# A nanobody against a Curtobacterium DUF3168 protein

The target was a DUF3168 domain-containing protein from Curtobacterium, possibly a single domain of it. The site consisted mainly of beta strands and adjoining loops.

Target sequence: MSTTLATSDLTKLRDEITAAITAAGITAVAYLPDRLNPPLALVQPGSPYIEPSKTSRPGAVRWAIHHEVILLVAPGDKRHQTVSLDALIEDSLGALVPFGIDQVAQPYSLQIGQNGPSYFAARIQLTTTR

Starting nanobody (VHH): QVQLVESGGGLVQSGDSLRLSCTASGRSISTYNMGWYRQAPGKRRELVADISTNGMMGYADSVKGRFTISRDNTKDTVYLQMNSLKPEDTAVYYCNAASNPSSGNYWGKGTQVTVSS

Here is the predicted structure of the unmutated complex.
């Protein structure tokens, strides 16, 4: 309970982010499942995951906690993928307003594993201060 | 502090391959998402490829299928294998650690890649 972020604080935050996306009708997971069924939101730690907030003072540390929400859509032609991803981004941003949205990075091709499939994807970056 | 040093750039012909390396010192790269960016004269710096700590790889559309990013955490090194190079790939290529815009990023000094017709 002490001087560190409690385990429950990090677990609660990840669960809250995941639940917000799920409440918006989007499948959200905290890890890659064995079978991927896009559209999908993957909630994962950011890089860096945790650092002292820029507003911290000696003896009064606040923590910046970074998450990434990776959105991916079903394979298809480029126009369909673009429209689907835009919709998924819009819905996800609505759900993520409470969680400190930093940016949505340019969409990209996400490859899962060395010889795995590729998906059209977006990255929403979040920072929460605790 | 993370210090990043790129190598492997050069002058090549269209259709050739190059392999860029980026070696980190100061801290292990195992906890950083690593990336390659490029900047051509008069253009904005753009993402080329990145690789997460869990090995998920992102590619710009313009390089998908031609470029492959990889990392070797035991050597604190990230690689960019660039195949089927085109004149449009001509740029200074920069290695990056920590891509979150709310935190500080570490950048290398860059390595020039020039692809002639």

Every structure and binding outcome described here was computed rather than measured. Numbering runs sequentially along each chain, without an antibody scheme. Each round was compared with the best design so far, the parent sequence.

## CDR1 and the CDR2 turn

Round 1, Tyr32Trp+Gly55Asn, was predicted to boost binding, and both mutations were carried forward. In CDR1, Tyr32 had only grazed target Ser47, whereas tryptophan rested against target Pro48, a good partner for an aromatic face. In CDR2, Gly55 had made no lasting contact, while asparagine formed a main-chain hydrogen bond with target Gly113. Binder Ser102 lost its bond to target Thr127. Neither mutation was tested alone, so the credit could not be divided.

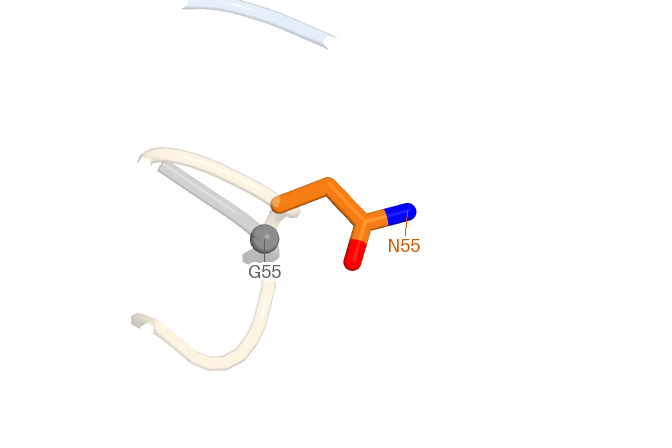
Gly55Asn, with the old side chain gray and the new one orange; target residues, blue in close-ups, are too distant to appear here. Throughout, dashed lines are the polar contacts of just the one model drawn; the text follows the consensus of the predictions, so the two can differ.

## The CDR2 strand and CDR3

In round 2, Tyr59Leu underperformed the parent sequence in silico. Like tyrosine, leucine paired its backbone with that of target Ser109. Elsewhere, binder Asn54 lost its hydrogen bond to target Gln44, and binder Pro101 drew away from target Asp102 and Gln125. The ring may have helped seat the nanobody indirectly.

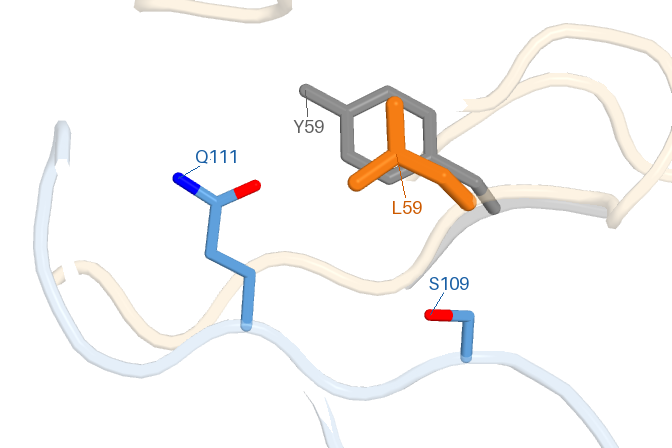
Tyr59Leu beside target Ser109 and Gln111.

Tyr59His, in round 3, was predicted to diminish binding. The pairing with target Ser109 survived, but binder Asn54 again let go of target Gln44, and binder Pro101 of target Gln125. A smaller, more polar ring apparently could not stand in for tyrosine.

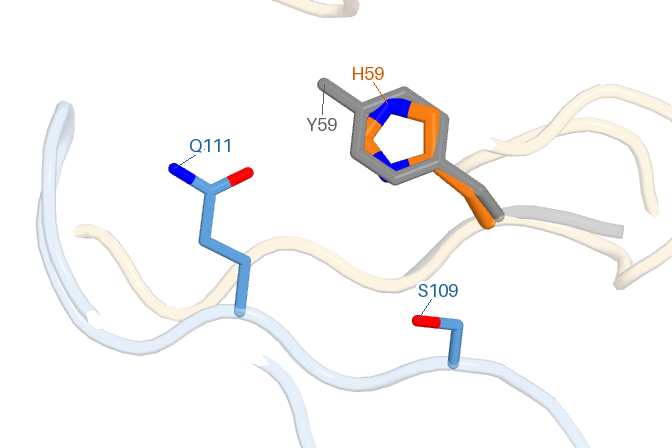
Tyr59His beside target Ser109 and Gln111.

Round 4, Tyr59Asn+Ser103Lys, underperformed by a wide margin in silico. In the parent sequence, Tyr59 had paired with target Ser109, while Ser103 in CDR3 lay against target Pro48 and hydrogen-bonded to target Glu51. The variant could not be placed reliably on the target, so its contacts were unknown, and neither mutation could be singled out.

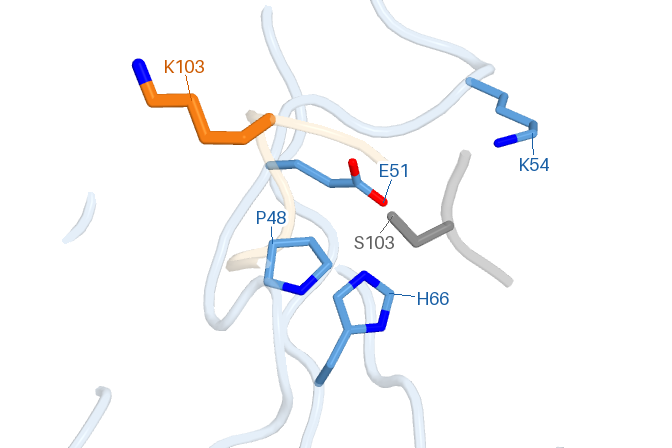
Ser103Lys, with the variant laid onto the parent sequence's pose, near target Pro48, Glu51, Lys54 and His66.

In round 5, Met57Ser was predicted to diminish binding sharply. Methionine had paired its backbone with target Gln111 and laid its side chain over that residue and target Gly113. Serine kept only the backbone bond, suggesting that a short polar group could not supply the nonpolar cover this patch favored.

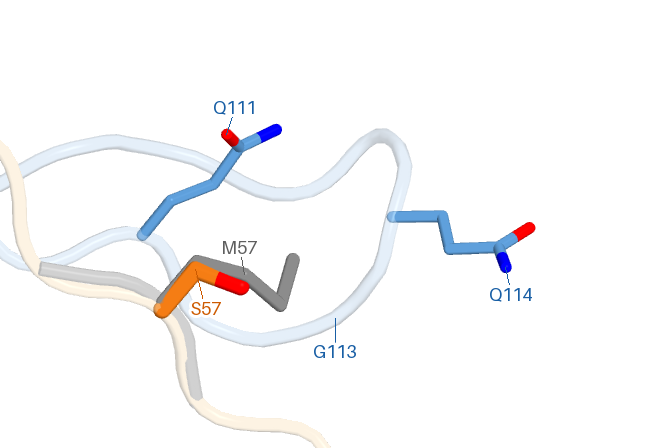
Met57Ser with target Gln111, Gly113 and Gln114.

Tyr59Trp+Ser99Ala greatly underperformed in silico in round 6. Tryptophan held the pairing with target Ser109 and added packing against target Gln111. In CDR3, alanine kept Ser99's backbone bond to target Gln125 but lost the main-chain pairing with target Ser47, and binder Pro101 came off target Gln125. Either the bulkier ring or a loosened CDR3 could have been responsible.

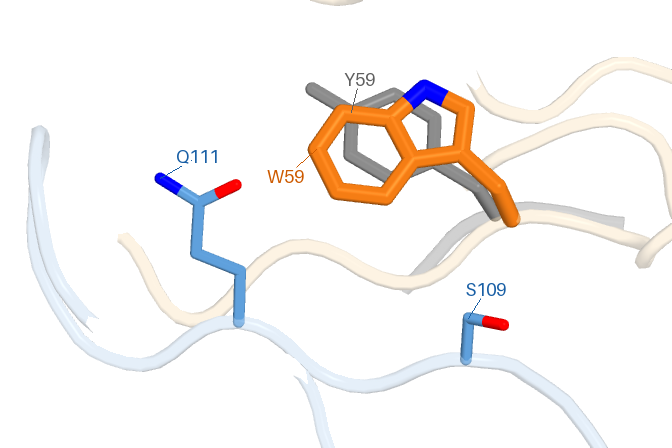
Tyr59Trp beside target Ser109 and Gln111.

Round 7, Met57Leu, outperformed the parent sequence in silico and was kept. Leucine preserved both the backbone bond and the packing with target Gln111, and leaned on target Gln114 instead of Gly113. Alongside the serine result, this suggested a preference for a substantial hydrophobic side chain, with the less flexible leucine perhaps costing less to order. Binder Met56 also reached target Ile112, but it had done so in poorer variants too.

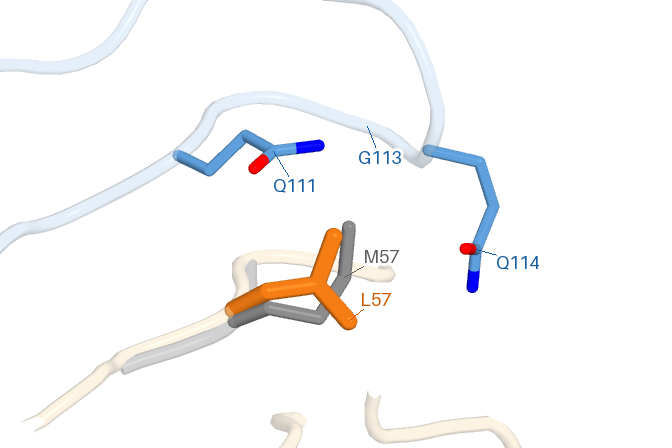
Met57Leu with target Gln111, Gly113 and Gln114.

## CDR1 and the length of CDR2

In round 8, Asn33Thr+Asn55Leu left predicted binding about the same and was not adopted. Threonine kept Asn33's backbone bond to target Ser47 but lost the packing there, while leucine reproduced Asn55's pairing with target Gly113. These bonds used the binder's main chain, which may explain the tolerance.

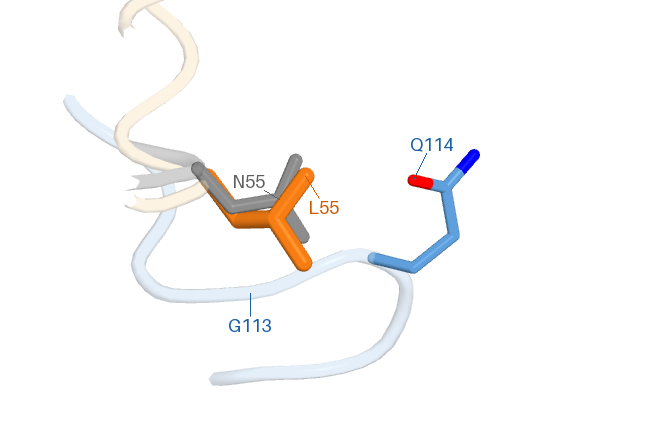
Asn55Leu near target Gly113 and Gln114.

Round 9 repeated Tyr59His, now alongside Leu57, and it underperformed in silico. By this stage tyrosine also lay against target Gln111. Histidine lost that contact while keeping the bond to target Ser109, and binder Leu57 no longer packed against target Gln111 or Gln114. Tyrosine may therefore have been buttressing the leucine.

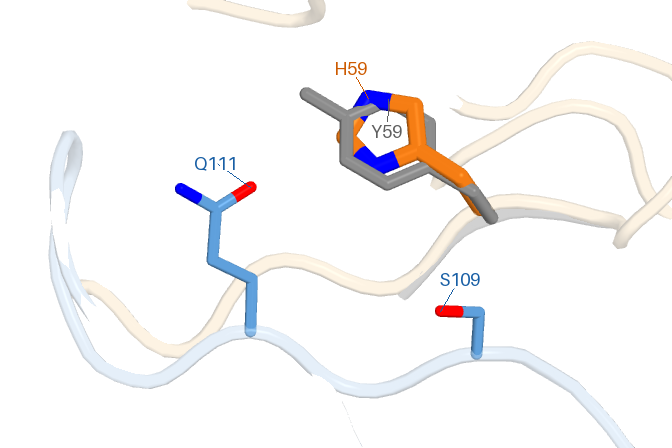
Tyr59His with target Ser109 and Gln111.

Met56Ile, in round 10, performed on a par with the parent sequence in silico, so methionine stayed. It had touched target Leu32, Leu42 and Ile112, and isoleucine exchanged the Leu42 contact for target Leu110. This hydrophobic patch seemed to accept either shape.

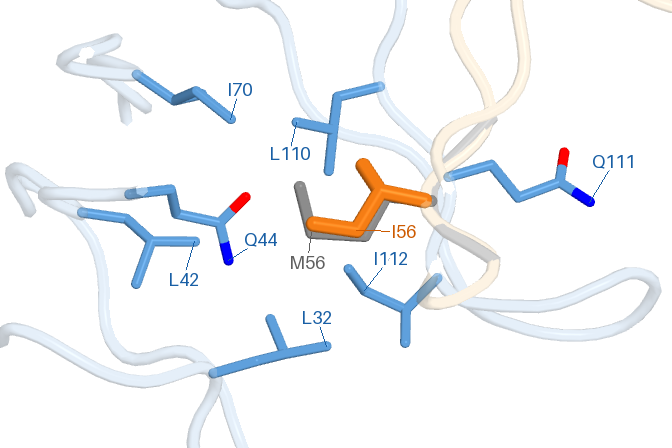
Met56Ile among target residues including Leu32, Leu42, Leu110 and Ile112.

Round 11, Asp50Pro+Asn54Ala, was predicted to diminish binding. Asp50's salt bridge with target Arg123 gave way to a proline contact with target Tyr108. Binder position 54 only brushed target Gln44 on either side of this comparison, and binder Leu57 lost touch with target Gln114. The missing charge pair was a plausible cause, as was proline's constraint on the backbone, but the mutations were not separated.

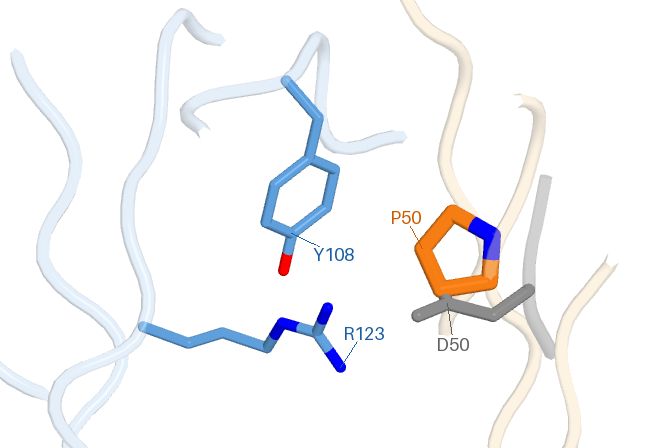
Asp50Pro near target Tyr108 and Arg123.

## CDR3 and the target's Ser47 to Glu51 segment

In round 12, Gly104Ser was predicted to boost binding and entered the parent sequence. Glycine had had no consistent partner, whereas serine hydrogen-bonded to target Glu51 through both backbone and side chain. A hydroxyl is a natural donor to a carboxylate, and this apparently outweighed binder Asn100 losing its bond to target His66.

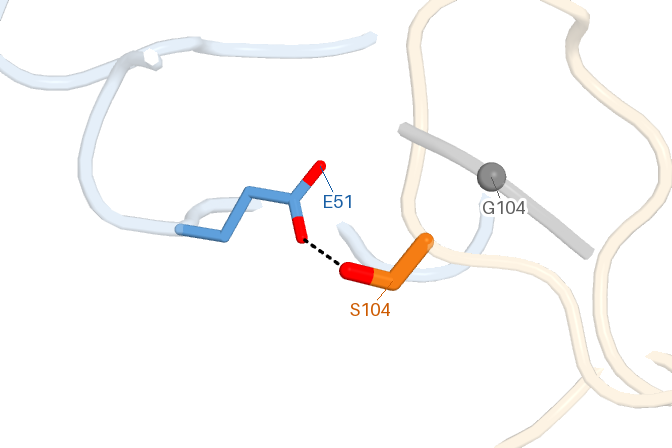
Gly104Ser beside target Glu51.

Ala98Gly outperformed the parent sequence in silico in round 13 and was retained. Alanine had skimmed target Ser47 and Pro48, and glycine skimmed only Ser47, so the direct contacts did not explain the gain. However, binder Trp32 and Ser99 now settled against target Ser47, and binder Asn100 bonded to the backbone of target His67. Removing the methyl may have let the loop fit more closely.

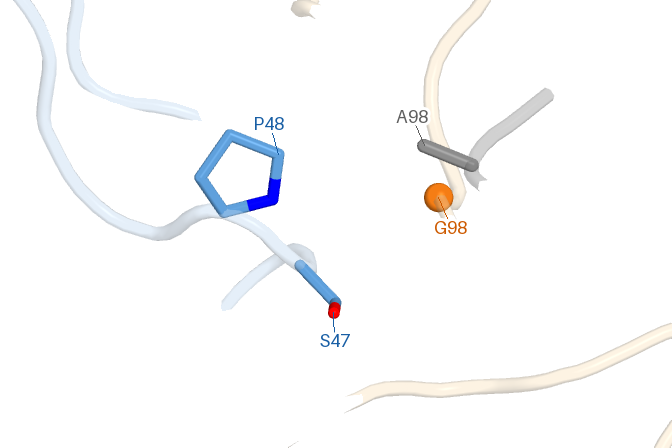
Ala98Gly near target Ser47 and Pro48.

Round 14, the reversion Ser104Gly, underperformed in silico. Hydrogen bonding to target Glu51 dwindled to a glancing contact, binder Trp32 left target Ser47, and binder Asn54 and Met56 left target Gln44. New contacts from binder Asn100 to target His66 and Asp102 evidently did not compensate.

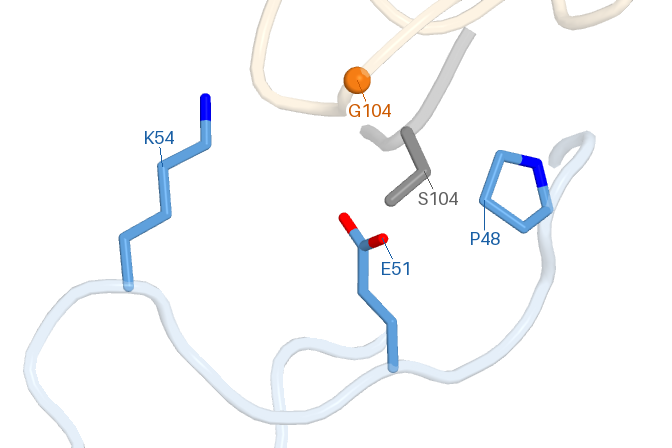
Ser104Gly with target Pro48, Glu51 and Lys54.

In round 15, Ser104Tyr was predicted to diminish binding. Tyrosine kept the backbone bond to target Glu51 but replaced the side-chain bond with packing, and the same contacts with target Gln44 were lost. Its hydroxyl probably sat too far from the backbone to do serine's job.

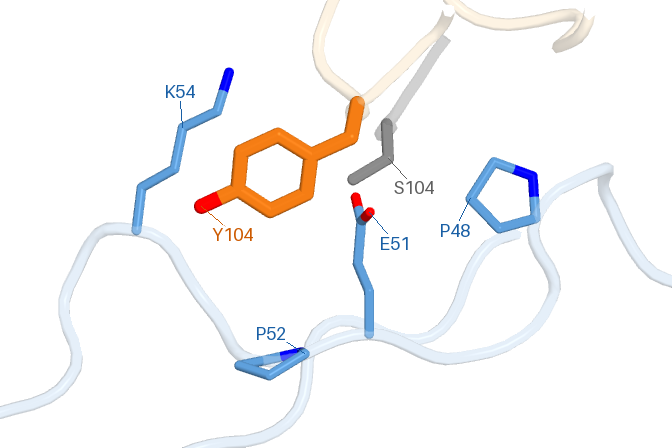
Ser104Tyr with target Pro48, Glu51, Pro52 and Lys54.

## The whole interface

The best design came from round 13 and carried Tyr32Trp+Gly55Asn+Met57Leu+Ala98Gly+Gly104Ser. It far outperformed the starting nanobody in silico, and its interface was modelled with confidence.

Final sequence: QVQLVESGGGLVQSGDSLRLSCTASGRSISTWNMGWYRQAPGKRRELVADISTNNMLGYADSVKGRFTISRDNTKDTVYLQMNSLKPEDTAVYYCNAGSNPSSSNYWGKGTQVTVSS

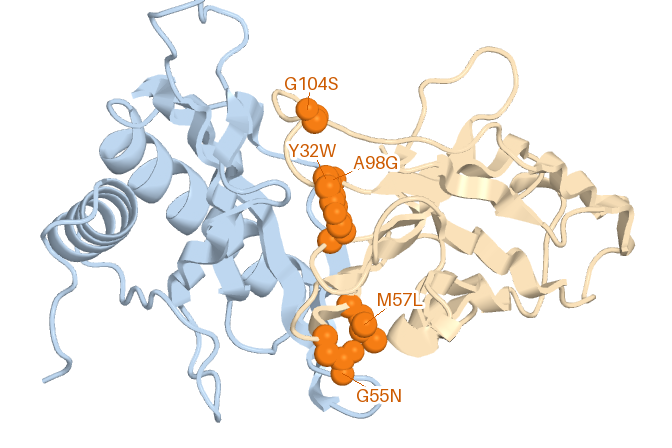
The final complex, with the target pale blue, the binder pale orange and side chains that differ from the start as orange spheres.

The predictions favored a binder whose CDR2 backbone, at positions 55, 57 and 59, paired with target Gly113, Gln111 and Ser109. Along that stretch they preferred leucine at 57 and tyrosine at 59, and accepted methionine or isoleucine at 56 over the hydrophobic patch. An acid at binder position 50, facing target Arg123, appeared worth keeping.

In CDR3, binder residues 99 to 103 spread across target Ser47, Pro48, Asp102 and Gln125, and the predictions favored flanking them with glycine at 98 and a small hydrogen-bond donor, serine, at 104 for target Glu51. Binder Trp32 covered target Ser47 and Pro48, though its benefit was seen only together with Asn55.

The changes to avoid, by these predictions, were a short polar side chain at binder position 57, replacement of Tyr59, and either no side chain or a bulky one at 104. Preserving a backbone hydrogen bond was not enough when the side chain no longer suited its surroundings.